# Designing an antibody Fv against an LpdD-like chaperone-like protein

How can antibody loops grip a surface that mixes charged, polar and oily groups? This site, on an LpdD-like chaperone-like domain-containing protein from Ligilactobacillus, spreads all three across helices and strands. A binder must cover nonpolar patches without burying charges that lack partners.

Target sequence: MEQREFSVTLADYTITLTALQLGRDLFVSITGGDVPHIGTLTSYAKEGVLSLQQFPSHSGRVHKDNVLAERVLTTIKPYLQGNCVLTAGVHVDGITKEQIQASFTMVDQLAEKLAQWLKTEQIMTPLPQYKKS

Starting design: VH: EVQLQESGPSLVKPSQTLSLTCSVTGDSVTGDFWSWIRKFPGNKLEYMGYIMLFGSTDYHPSLKSRISITRDTSKNQYYLQLNSVTTEDTATYYCARWHFDYWGQGTSVTVSS VL: DIVLTQSPATLSVTPGDSVSLSCRASQSIGESLHWYQQKSHESPRLLIKYASTLLSGIPSRFSGSGSGTDFTLSINSVETEDFGMYFCQQTFLLLPTFGGGTKLEIK

In silico complex, binder last:
């Protein structure tokens, strides 16, 4: 299984994106700040089926964790060969407006790095032939 | 191939509501972020807002009190509603996919009595 | 808001000339700067994303460079089809903004 980790630091904190390639499918974890966690789960099936699960017990604040995952998904979607599951959980104690803004900037940069990696894998990995055996 | 096409009135009176439709083919309105942009006389472009994968929206702060972006997944369309228009809202209106890689042809709207 | 200042406002050239268009940001935006072309009566067309990444289908005579506050779009050997408006756009902040544009016109 291929795995990659990317990090970006801005506004005095870091967001980390970890991607795990499971055959044609992709698992993505977006974490950052003081207490990494799973705040939301976003799923995408190749035929466009989407779902969102929120886990309200992990944060006293809505930091738009799902929007972080959604922005990553829209950037990488052209390079997905199968299903994709994304978790997001970013928490900064006493988060500032600047830090909230920075979270979107950081995930957009991480999404571009992930897209570039997936583009390379797409060239190296042919589409599977489905057989009914 | 992704294609977007704007439709709606070309003339709206001041204080009325401007309503525009973007028809999307080749992609799903639930599969990406979908935006509205306008171009004023004098070639100034302004981002207005977008609708996200699960229906949440984000709007330009100056428009927040009078803008609404919605969608209809069964028709694969999304919409702009701009209330209380003035002559300063005269512009060419574009719909576009979030990465701004696909744009509609644009629709010219004049706000005038 | 991040202000993008494009210069010159108008650039008059002969086909075959090589040109550079400037975009300056009011604060550092890393590489979150994109370039569009808009010809008369057409919608904008994305040419370059993230300062230097050329989109598929865009002629290789177009290139972009820069980071931070100073960005350049270069056209090597301008062709007649290249005349029109060029806009820069930042996506560093949540609210994207556009520059005022540079008109590339025939001398």
């Amino acid at each position: 299984m291929e795995q990659r980790e990317f990090s970006v630091t801005l506004a005095d904190y870091t967001i980390t994106l970890t991607a795990l390639q499971l055959g044609r499918d992709l698992f993505v974890s977006i974490t950052g700040g003081d207490v990494p966690h799973i705040g939301t789960l976003t799923s995408y099936a190749k035929e466009g089926v989407l779902s969102l699960q929120q886990f309200p017990s992990h944060s006293g604040r809505v930091h738009k964790d799902n929007v972080l995952a959604e922005r990553v998904l829209t950037t990488i979607k052209p390079y997905l060969q199968g299903n994709c599951v994304l978790t997001a959980g970013v928490h900064v104690d006493g988060i500032t407006k600047e830090q909230i803004q920075a979270s979107f900037t950081m995930v957009d940069q991480l999404a571009e790095k992930l897209a570039q990696w997936l583009k390379t894998e797409q060239i190296m990995t042919p589409l599977p032939q489905y057989k009914k055996s | 191939e992704v294609q977007l096409q704007e439709s709606g009135p070309s003339l709206v009176k001041p204080s009325q509501t401007l309503s525009l439709t973007c028809s999307v083919t080749g992609d799903s309105v639930t599969g990406d972020f979908w935006s509205w942009i306008r171009k004023f006389p004098g070639n100034k472009l302004e981002y207005m807002g977008y609708i996200m994968l699960f229906g949440s929206t984000d709007y330009h702060p100056s428009l927040k009190s009078r803008i609404s972006i919605t969608r209809d997944t069964s028709k694969n369309q999304y919409y702009l509603q701009l209330n209380s228009v003035t002559t300063e809202d005269t512009a060419t209106y574009y719909c576009a996919r979030w990465h701004f890689d696909y744009w509609g042809q644009g629709t010219s709207v004049t706000v005038s009595s | 808001d991040i202000v993008l200042t494009q210069s010159p406002a108008t650039l008059s050239v002969t086909p075959g000339d090589s040109v550079s268009l400037s975009c300056r940001a009011s604060q550092s935006i890393g590489e979150s700067l994109h370039w569009y072309q808009q010809k008369s009566h057409e919608s904008p067309r994305l040419l370059i994303k993230y300062a230097s990444t050329l989109l598929s289908g865009i002629p290789s005579r177009f290139s972009g460079s820069g980071s931070g506050t100073d960005f350049t779009l270069s056209i090597n050997s301008v062709e007649t089809e290249d005349f029109g408006m060029y806009f820069c756009q930042q996506t560093f902040l949540l609210l994207p903004t556009f520059g005022g544009g540079t008109k590339l016109e025939i001398k």

All structures and outcomes here come from computation, and none from an assay. Binder residues are marked HC (heavy chain) or LC (light chain) and numbered sequentially along each chain; unmarked residues belong to the target. Each variant is built on the current lead, initially the starting design, and compared with it.

## HC F54N, LC K49W and LC L94N

Problem: Would this variant be preferred over the current lead for engaging the target?

Solution: No, it is predicted to bind far worse and is dropped. In the lead, HC Phe54 in CDR-H2 rests against Thr42, Leu50, Ser51, Leu52 and Glu70. LC Leu94 in CDR-L3 meets Gln101 and Phe104, while framework LC Lys49 grazes Glu112. The variant has no reliable docked position. Losing two nonpolar side chains may explain this, but no edit can be singled out.

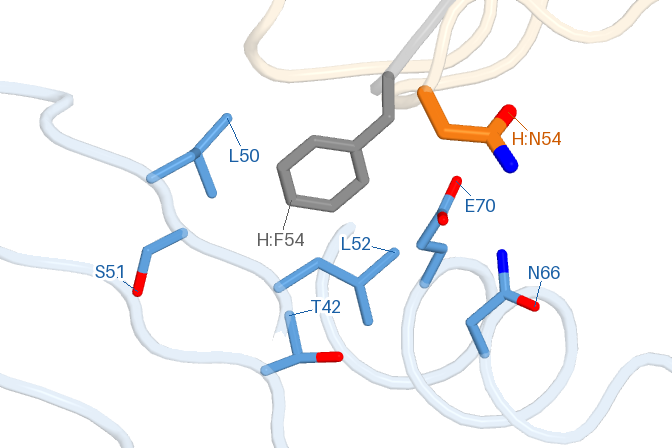
HC F54N, overlaid on the earlier pose near Leu50, Leu52 and Glu70, with the old side chain gray, the new one orange and target residues blue. In every panel, a dashed line is a polar contact in that particular model; only those that persist from model to model count as bonds in the text.

## LC F92Y

Problem: Does LC F92Y represent an improvement in binding?

Solution: No, predicted binding is about the same, so the lead stays. Either CDR-L3 ring lies against Thr105, with a backbone hydrogen bond to it. Tyrosine loses the Leu10 contact, and its hydroxyl finds no evident partner.

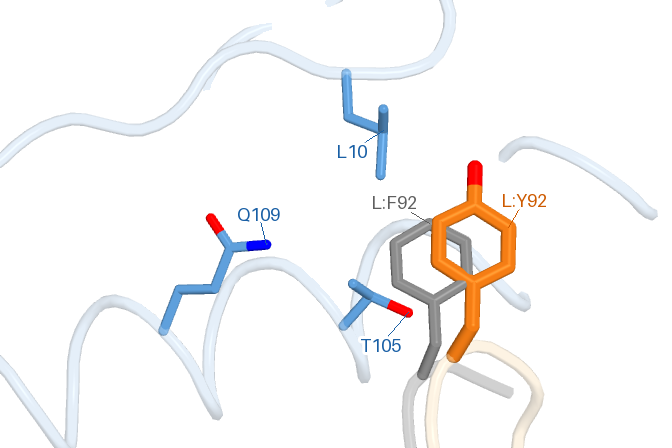
LC F92Y beside Leu10, Thr105 and Gln109.

## LC L93G

Problem: Following LC L93G, how does the binder compare with the current lead?

Solution: It is predicted to bind better and becomes the lead. LC Leu93 leans on Gln101, whereas glycine scarcely reaches it. Contacts do not explain the gain; glycine may let CDR-L3 settle more comfortably.

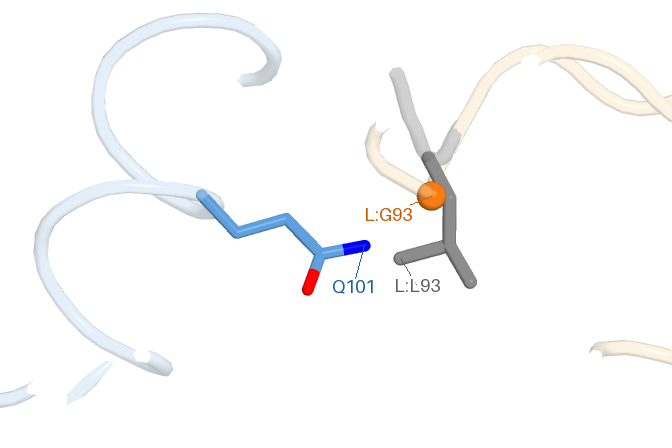
LC L93G beside Gln101.

## HC W98Y

Problem: Claim: HC W98Y and the current lead bind about equally. True or false?

Solution: True, as modelled, and the lead stands. HC Trp98 in CDR-H3 only brushes Arg71 and Thr74. Tyrosine hydrogen-bonds to Arg71, and the LC Leu94 backbone gains a bond to Gln101. Such bonds may merely replace those made with water.

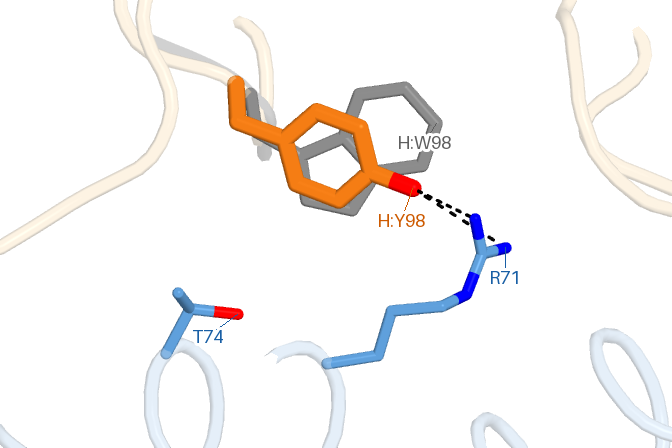
HC W98Y beside Arg71 and Thr74.

## HC L53I, HC H99N and LC S32R

Problem: Are these edits expected to enhance or reduce affinity?

Solution: They are expected to reduce it sharply and are discarded. HC Ile53 in CDR-H2 keeps leucine's contacts and adds Leu50 and Leu73. In CDR-L1, LC Arg32 replaces a faint Thr105 contact with a salt bridge to Asp108. However, HC Asn99 in CDR-H3 loses histidine's hold on Thr74 and Thr75, a plausible but untested cause.

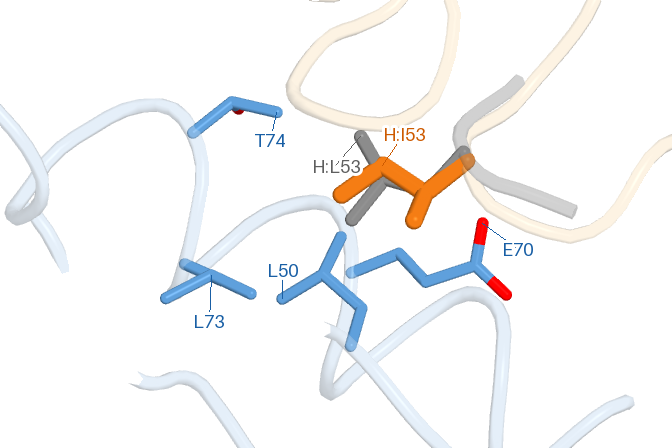
HC L53I among Leu50, Glu70, Leu73 and Thr74.

## HC G31T

Problem: Would HC G31T be preferred over the current lead?

Solution: Yes, it is predicted to bind better and takes over as lead. This CDR-H1 glycine offers only a backbone hydrogen bond to Lys77. Threonine keeps it, adds another and nestles against Tyr44, Gly48, Leu50 and Lys77. Its methyl and hydroxyl seem to suit this mixed patch. HC Asp32 also gains a salt bridge to Lys77, although HC Tyr50 loses its bond to Arg71.

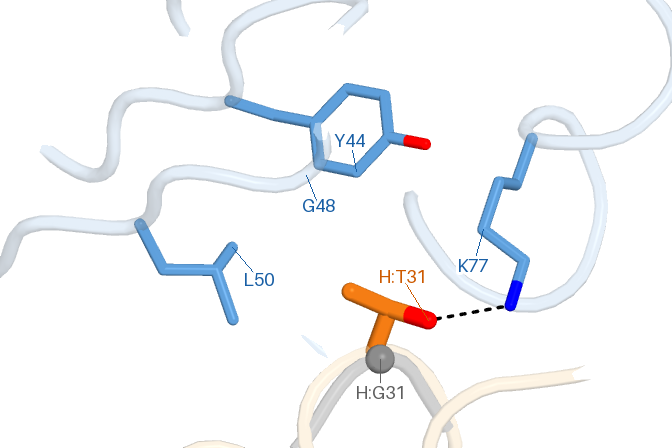
HC G31T among Tyr44, Gly48, Leu50 and Lys77.

## HC D32E, HC F54W and LC S32M

Problem: Does this variant represent an improvement in binding?

Solution: No, it is a large predicted regression and is set aside. HC Glu32 preserves the Lys77 salt bridge, and LC Met32 adds packing on Thr105 and Gln109. HC Trp54 hydrogen-bonds to Glu70 but loses Thr42. HC Thr31 also leaves Leu50, and HC Leu53 loses its backbone bond to Glu70. The larger ring may disturb its neighbours, though it is not tested alone.

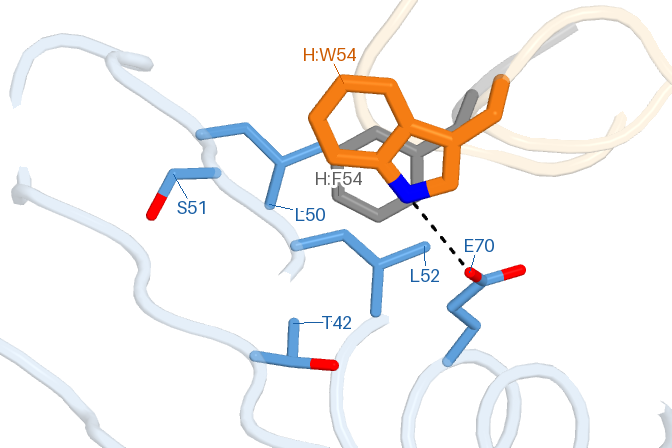
HC F54W beside Thr42, Leu50, Ser51, Leu52 and Glu70.

## HC D58A, LC G30D and LC F92Y

Problem: Following these edits, how does the binder compare with the current lead?

Solution: It is predicted to bind better, and all three edits carry forward. HC position 58 in CDR-H2 has no lasting contact either way. In CDR-L1, LC Asp30 reaches Leu10 and hydrogen-bonds to Gln109, where glycine contributes no stable contact. LC Tyr92 extends to Gln101 and Ala102 and adds a backbone-to-backbone bond with Thr105.

New hydrogen bonds also join LC Gln27 to Gln101, LC Ser32 to Thr105 and the LC Thr91 backbone to Arg71. The light chain appears better seated, but no single edit earns the credit; LC F92Y alone was neutral in an earlier lead.

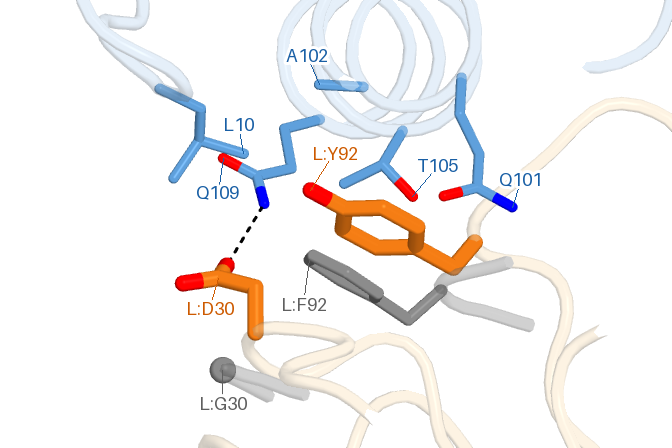
LC F92Y and LC G30D near Leu10, Gln101, Ala102, Thr105 and Gln109.

## LC T91I

Problem: Claim: LC T91I and the current lead bind about equally. True or false?

Solution: True by prediction, so threonine remains. Isoleucine skims Thr105 and Asp108 and loses the backbone bond to Arg71. LC Gln27, LC Ser32 and LC Tyr92 also lose hydrogen bonds, while the backbones of LC Gly93 and LC Leu94 gain some. The exchanges in and around CDR-L3 apparently balance.

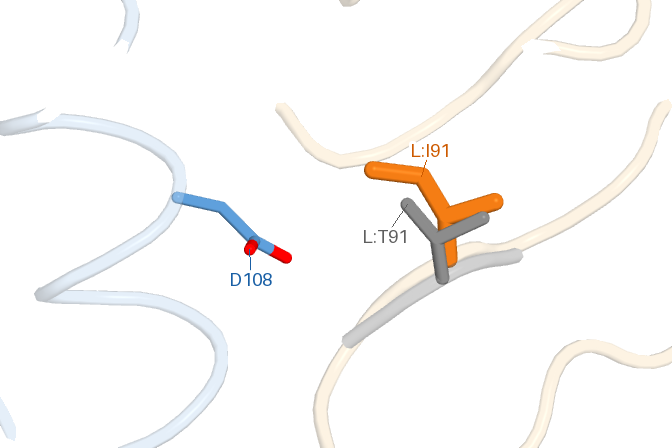
LC T91I beside Asp108.

## LC L94R

Problem: Is LC L94R expected to enhance or reduce affinity?

Solution: It is expected to do neither and is not adopted. Both side chains rest on Phe104. Arginine's hydrocarbon stem may stand in for leucine, while its charge gains no partner.

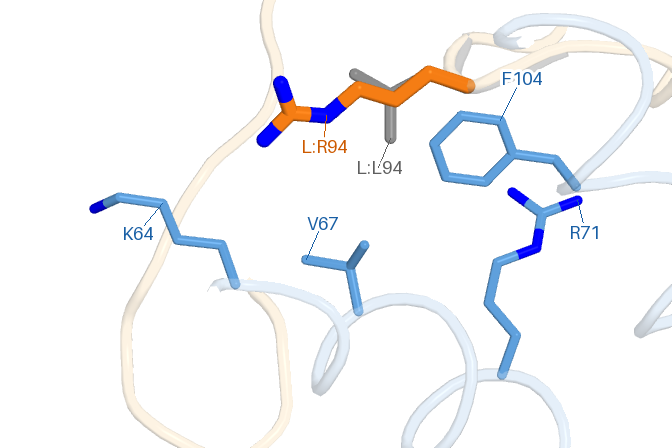
LC L94R near Lys64, Val67, Arg71 and Phe104.

## LC S32A, LC Y92F and LC L94S

Problem: Would this variant be preferred over the current lead?

Solution: No, neither is predicted to bind better, and the lead is retained. LC Ala32 gives up serine's hydrogen bond to Thr105, and LC Thr91 loses its bond to Arg71. LC Phe92 reproduces tyrosine's contacts, and even the small LC Ser94 reaches Phe104. Neither lost hydroxyl appears essential.

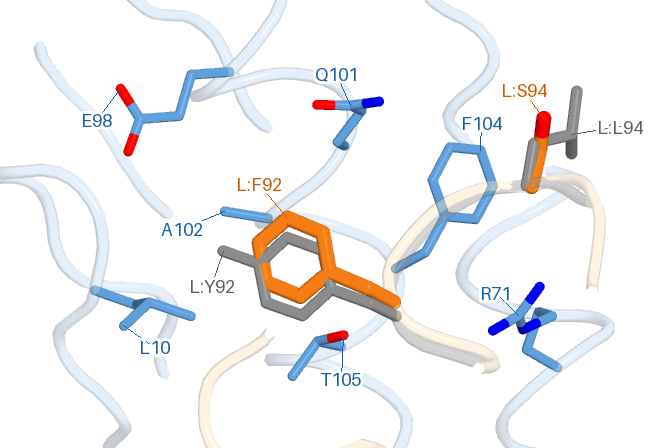
LC Y92F and LC L94S near Leu10, Gln101, Phe104 and Thr105.

## LC Y50F, LC Y92P and LC L94F

Problem: Does this variant represent an improvement in binding?

Solution: No, it is a predicted regression and is dropped. LC Phe50 in CDR-L2 still meets Glu112, and LC Phe94 still meets Phe104. LC Pro92 keeps only packing on Thr105, while LC Gln27, LC Asp30 and LC Ser32 lose contacts. Proline lacks both an aromatic ring and a backbone NH, making it the likeliest cause.

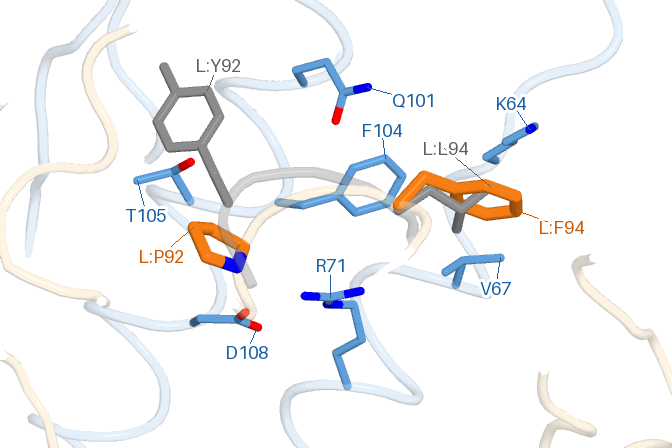
LC Y92P and LC L94F near Gln101, Phe104 and Thr105.

## HC T31G, HC H99R and LC Y92F

Problem: Following these edits, how does the binder compare with the current lead?

Solution: It is predicted to bind worse, leaving the lead unchanged. HC Gly31 retains only its backbone bond to Lys77, and the HC Asp32 salt bridge disappears. HC Arg99 keeps a bond to the Thr74 backbone but loses histidine's other bonds and packing at Thr74 and Thr75. LC Phe92 loses only Leu10, though two CDR-L3 backbone bonds to Arg71 also go. Reversing HC G31T probably contributes, and arginine may add to the cost.

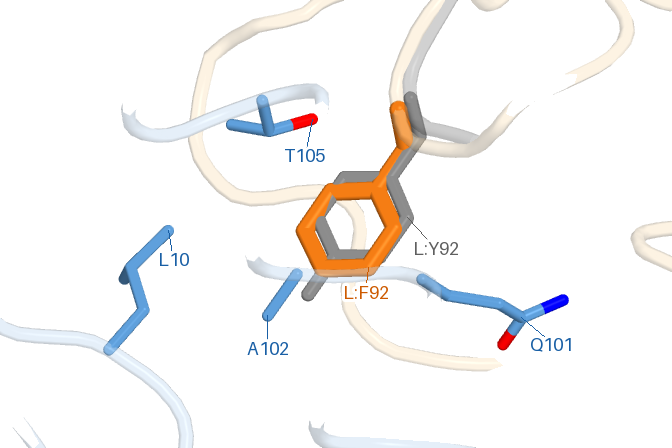
LC Y92F beside Leu10, Gln101, Ala102 and Thr105.

## HC D27E

Problem: Claim: HC D27E and the current lead bind about equally. True or false?

Solution: True, as computed, so aspartate stays. Either CDR-H1 acid forms a salt bridge with Lys77, whose flexibility probably accommodates both lengths. LC Tyr92 loses its backbone bonds to Thr105 without evident cost.

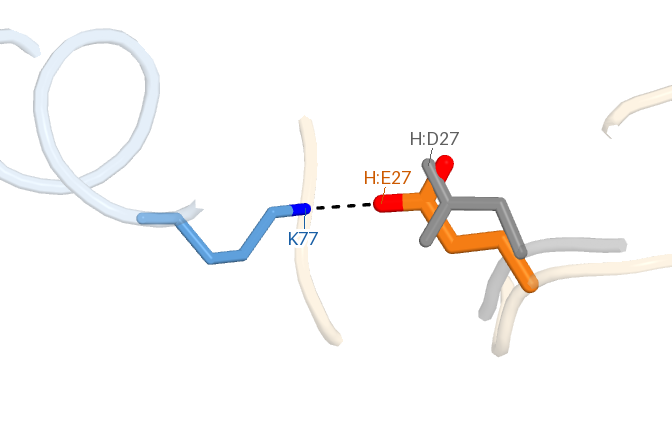
HC D27E beside Lys77.

## HC T31A, HC L53D and LC L94I

Problem: Are these edits expected to enhance or reduce affinity?

Solution: They are expected to reduce it greatly and are not kept. No dependable pose emerges, so any explanation rests on the lead's contacts. HC Ala31 lacks a hydroxyl for Lys77, while LC Ile94 is a conservative change beside Phe104. HC Asp53 would put a negative charge against Leu50, Leu73 and acidic Glu70, probably the poorest match.

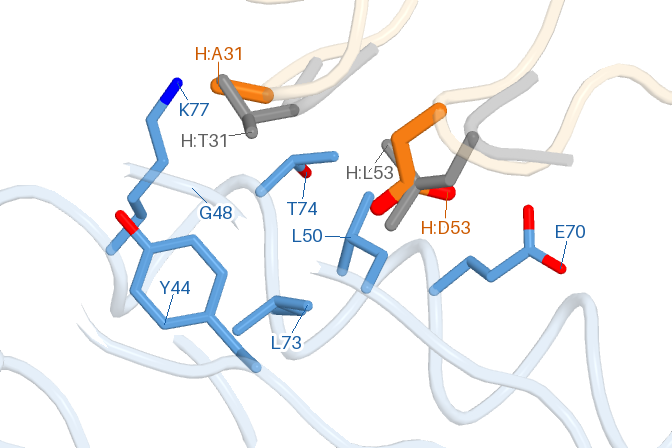
HC L53D and HC T31A, overlaid on the earlier pose near Tyr44, Leu50, Glu70, Leu73 and Lys77.

## HC L53W, LC D30E and LC Y92S

Problem: Would this variant be preferred over the current lead?

Solution: No, it is predicted to bind far worse, and the lead holds. The binder shifts, with HC Trp53 meeting Val67 and Phe104 instead of Leu50, Glu70 and Leu73. LC Glu30 trades Leu10 and Gln109 for a Lys113 salt bridge, and LC Ser92 makes only glancing contacts. HC Asp27 loses its Lys77 salt bridge, and HC Thr31 leaves Tyr44 and Gly48. Extra bulk at HC 53 and a missing ring at LC 92 could both contribute.

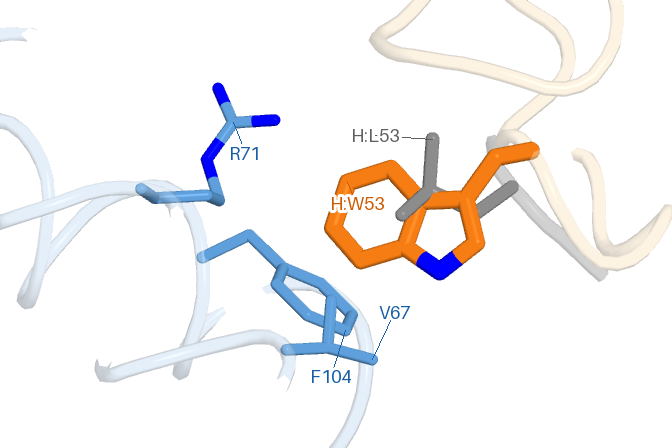
HC L53W near Val67, Arg71 and Phe104, with the old binder overlaid on the new pose.

## What this target wants from a binder

The best design combines HC G31T, HC D58A, LC G30D, LC F92Y and LC L93G. It is predicted to bind far better than the starting design, with a confidently modelled interface.

Final design: VH: EVQLQESGPSLVKPSQTLSLTCSVTGDSVTTDFWSWIRKFPGNKLEYMGYIMLFGSTAYHPSLKSRISITRDTSKNQYYLQLNSVTTEDTATYYCARWHFDYWGQGTSVTVSS VL: DIVLTQSPATLSVTPGDSVSLSCRASQSIDESLHWYQQKSHESPRLLIKYASTLLSGIPSRFSGSGSGTDFTLSINSVETEDFGMYFCQQTYGLLPTFGGGTKLEIK

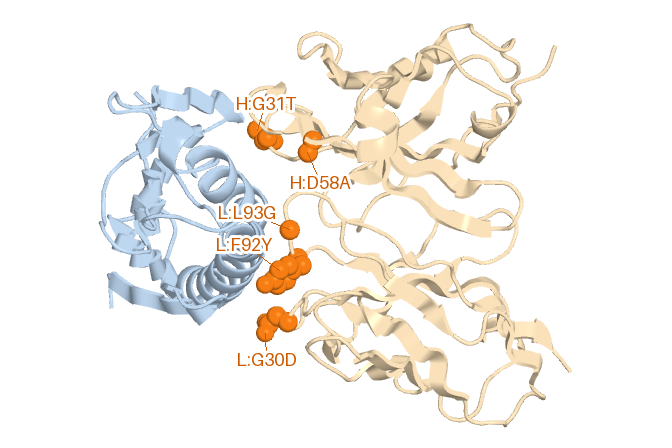
The final complex, with the target pale blue, the binder pale orange and side chains that differ from the start as orange spheres.

On the heavy chain, the predictions favor threonine at HC 31, flanked by acids at HC 27 and HC 32 that pair with Lys77. HC Phe33 covers Glu70, Arg71 and Thr74, HC Leu53 and HC Phe54 supply nonpolar packing around Leu50, and HC His99 engages Thr74 and Thr75.

On the light chain, they favor phenylalanine or tyrosine at LC 92 against Thr105, followed by glycine at LC 93. LC Asp30 suits Gln109, though its benefit is not isolated. LC 91, LC 94 and HC 98 each accept some change.

The predictions argue against replacing HC Leu53, HC Phe54 or HC His99, and against removing the aromatic ring at LC 92, although all those setbacks involve several edits at once. They also discourage chasing extra hydrogen bonds or salt bridges at the expense of existing packing.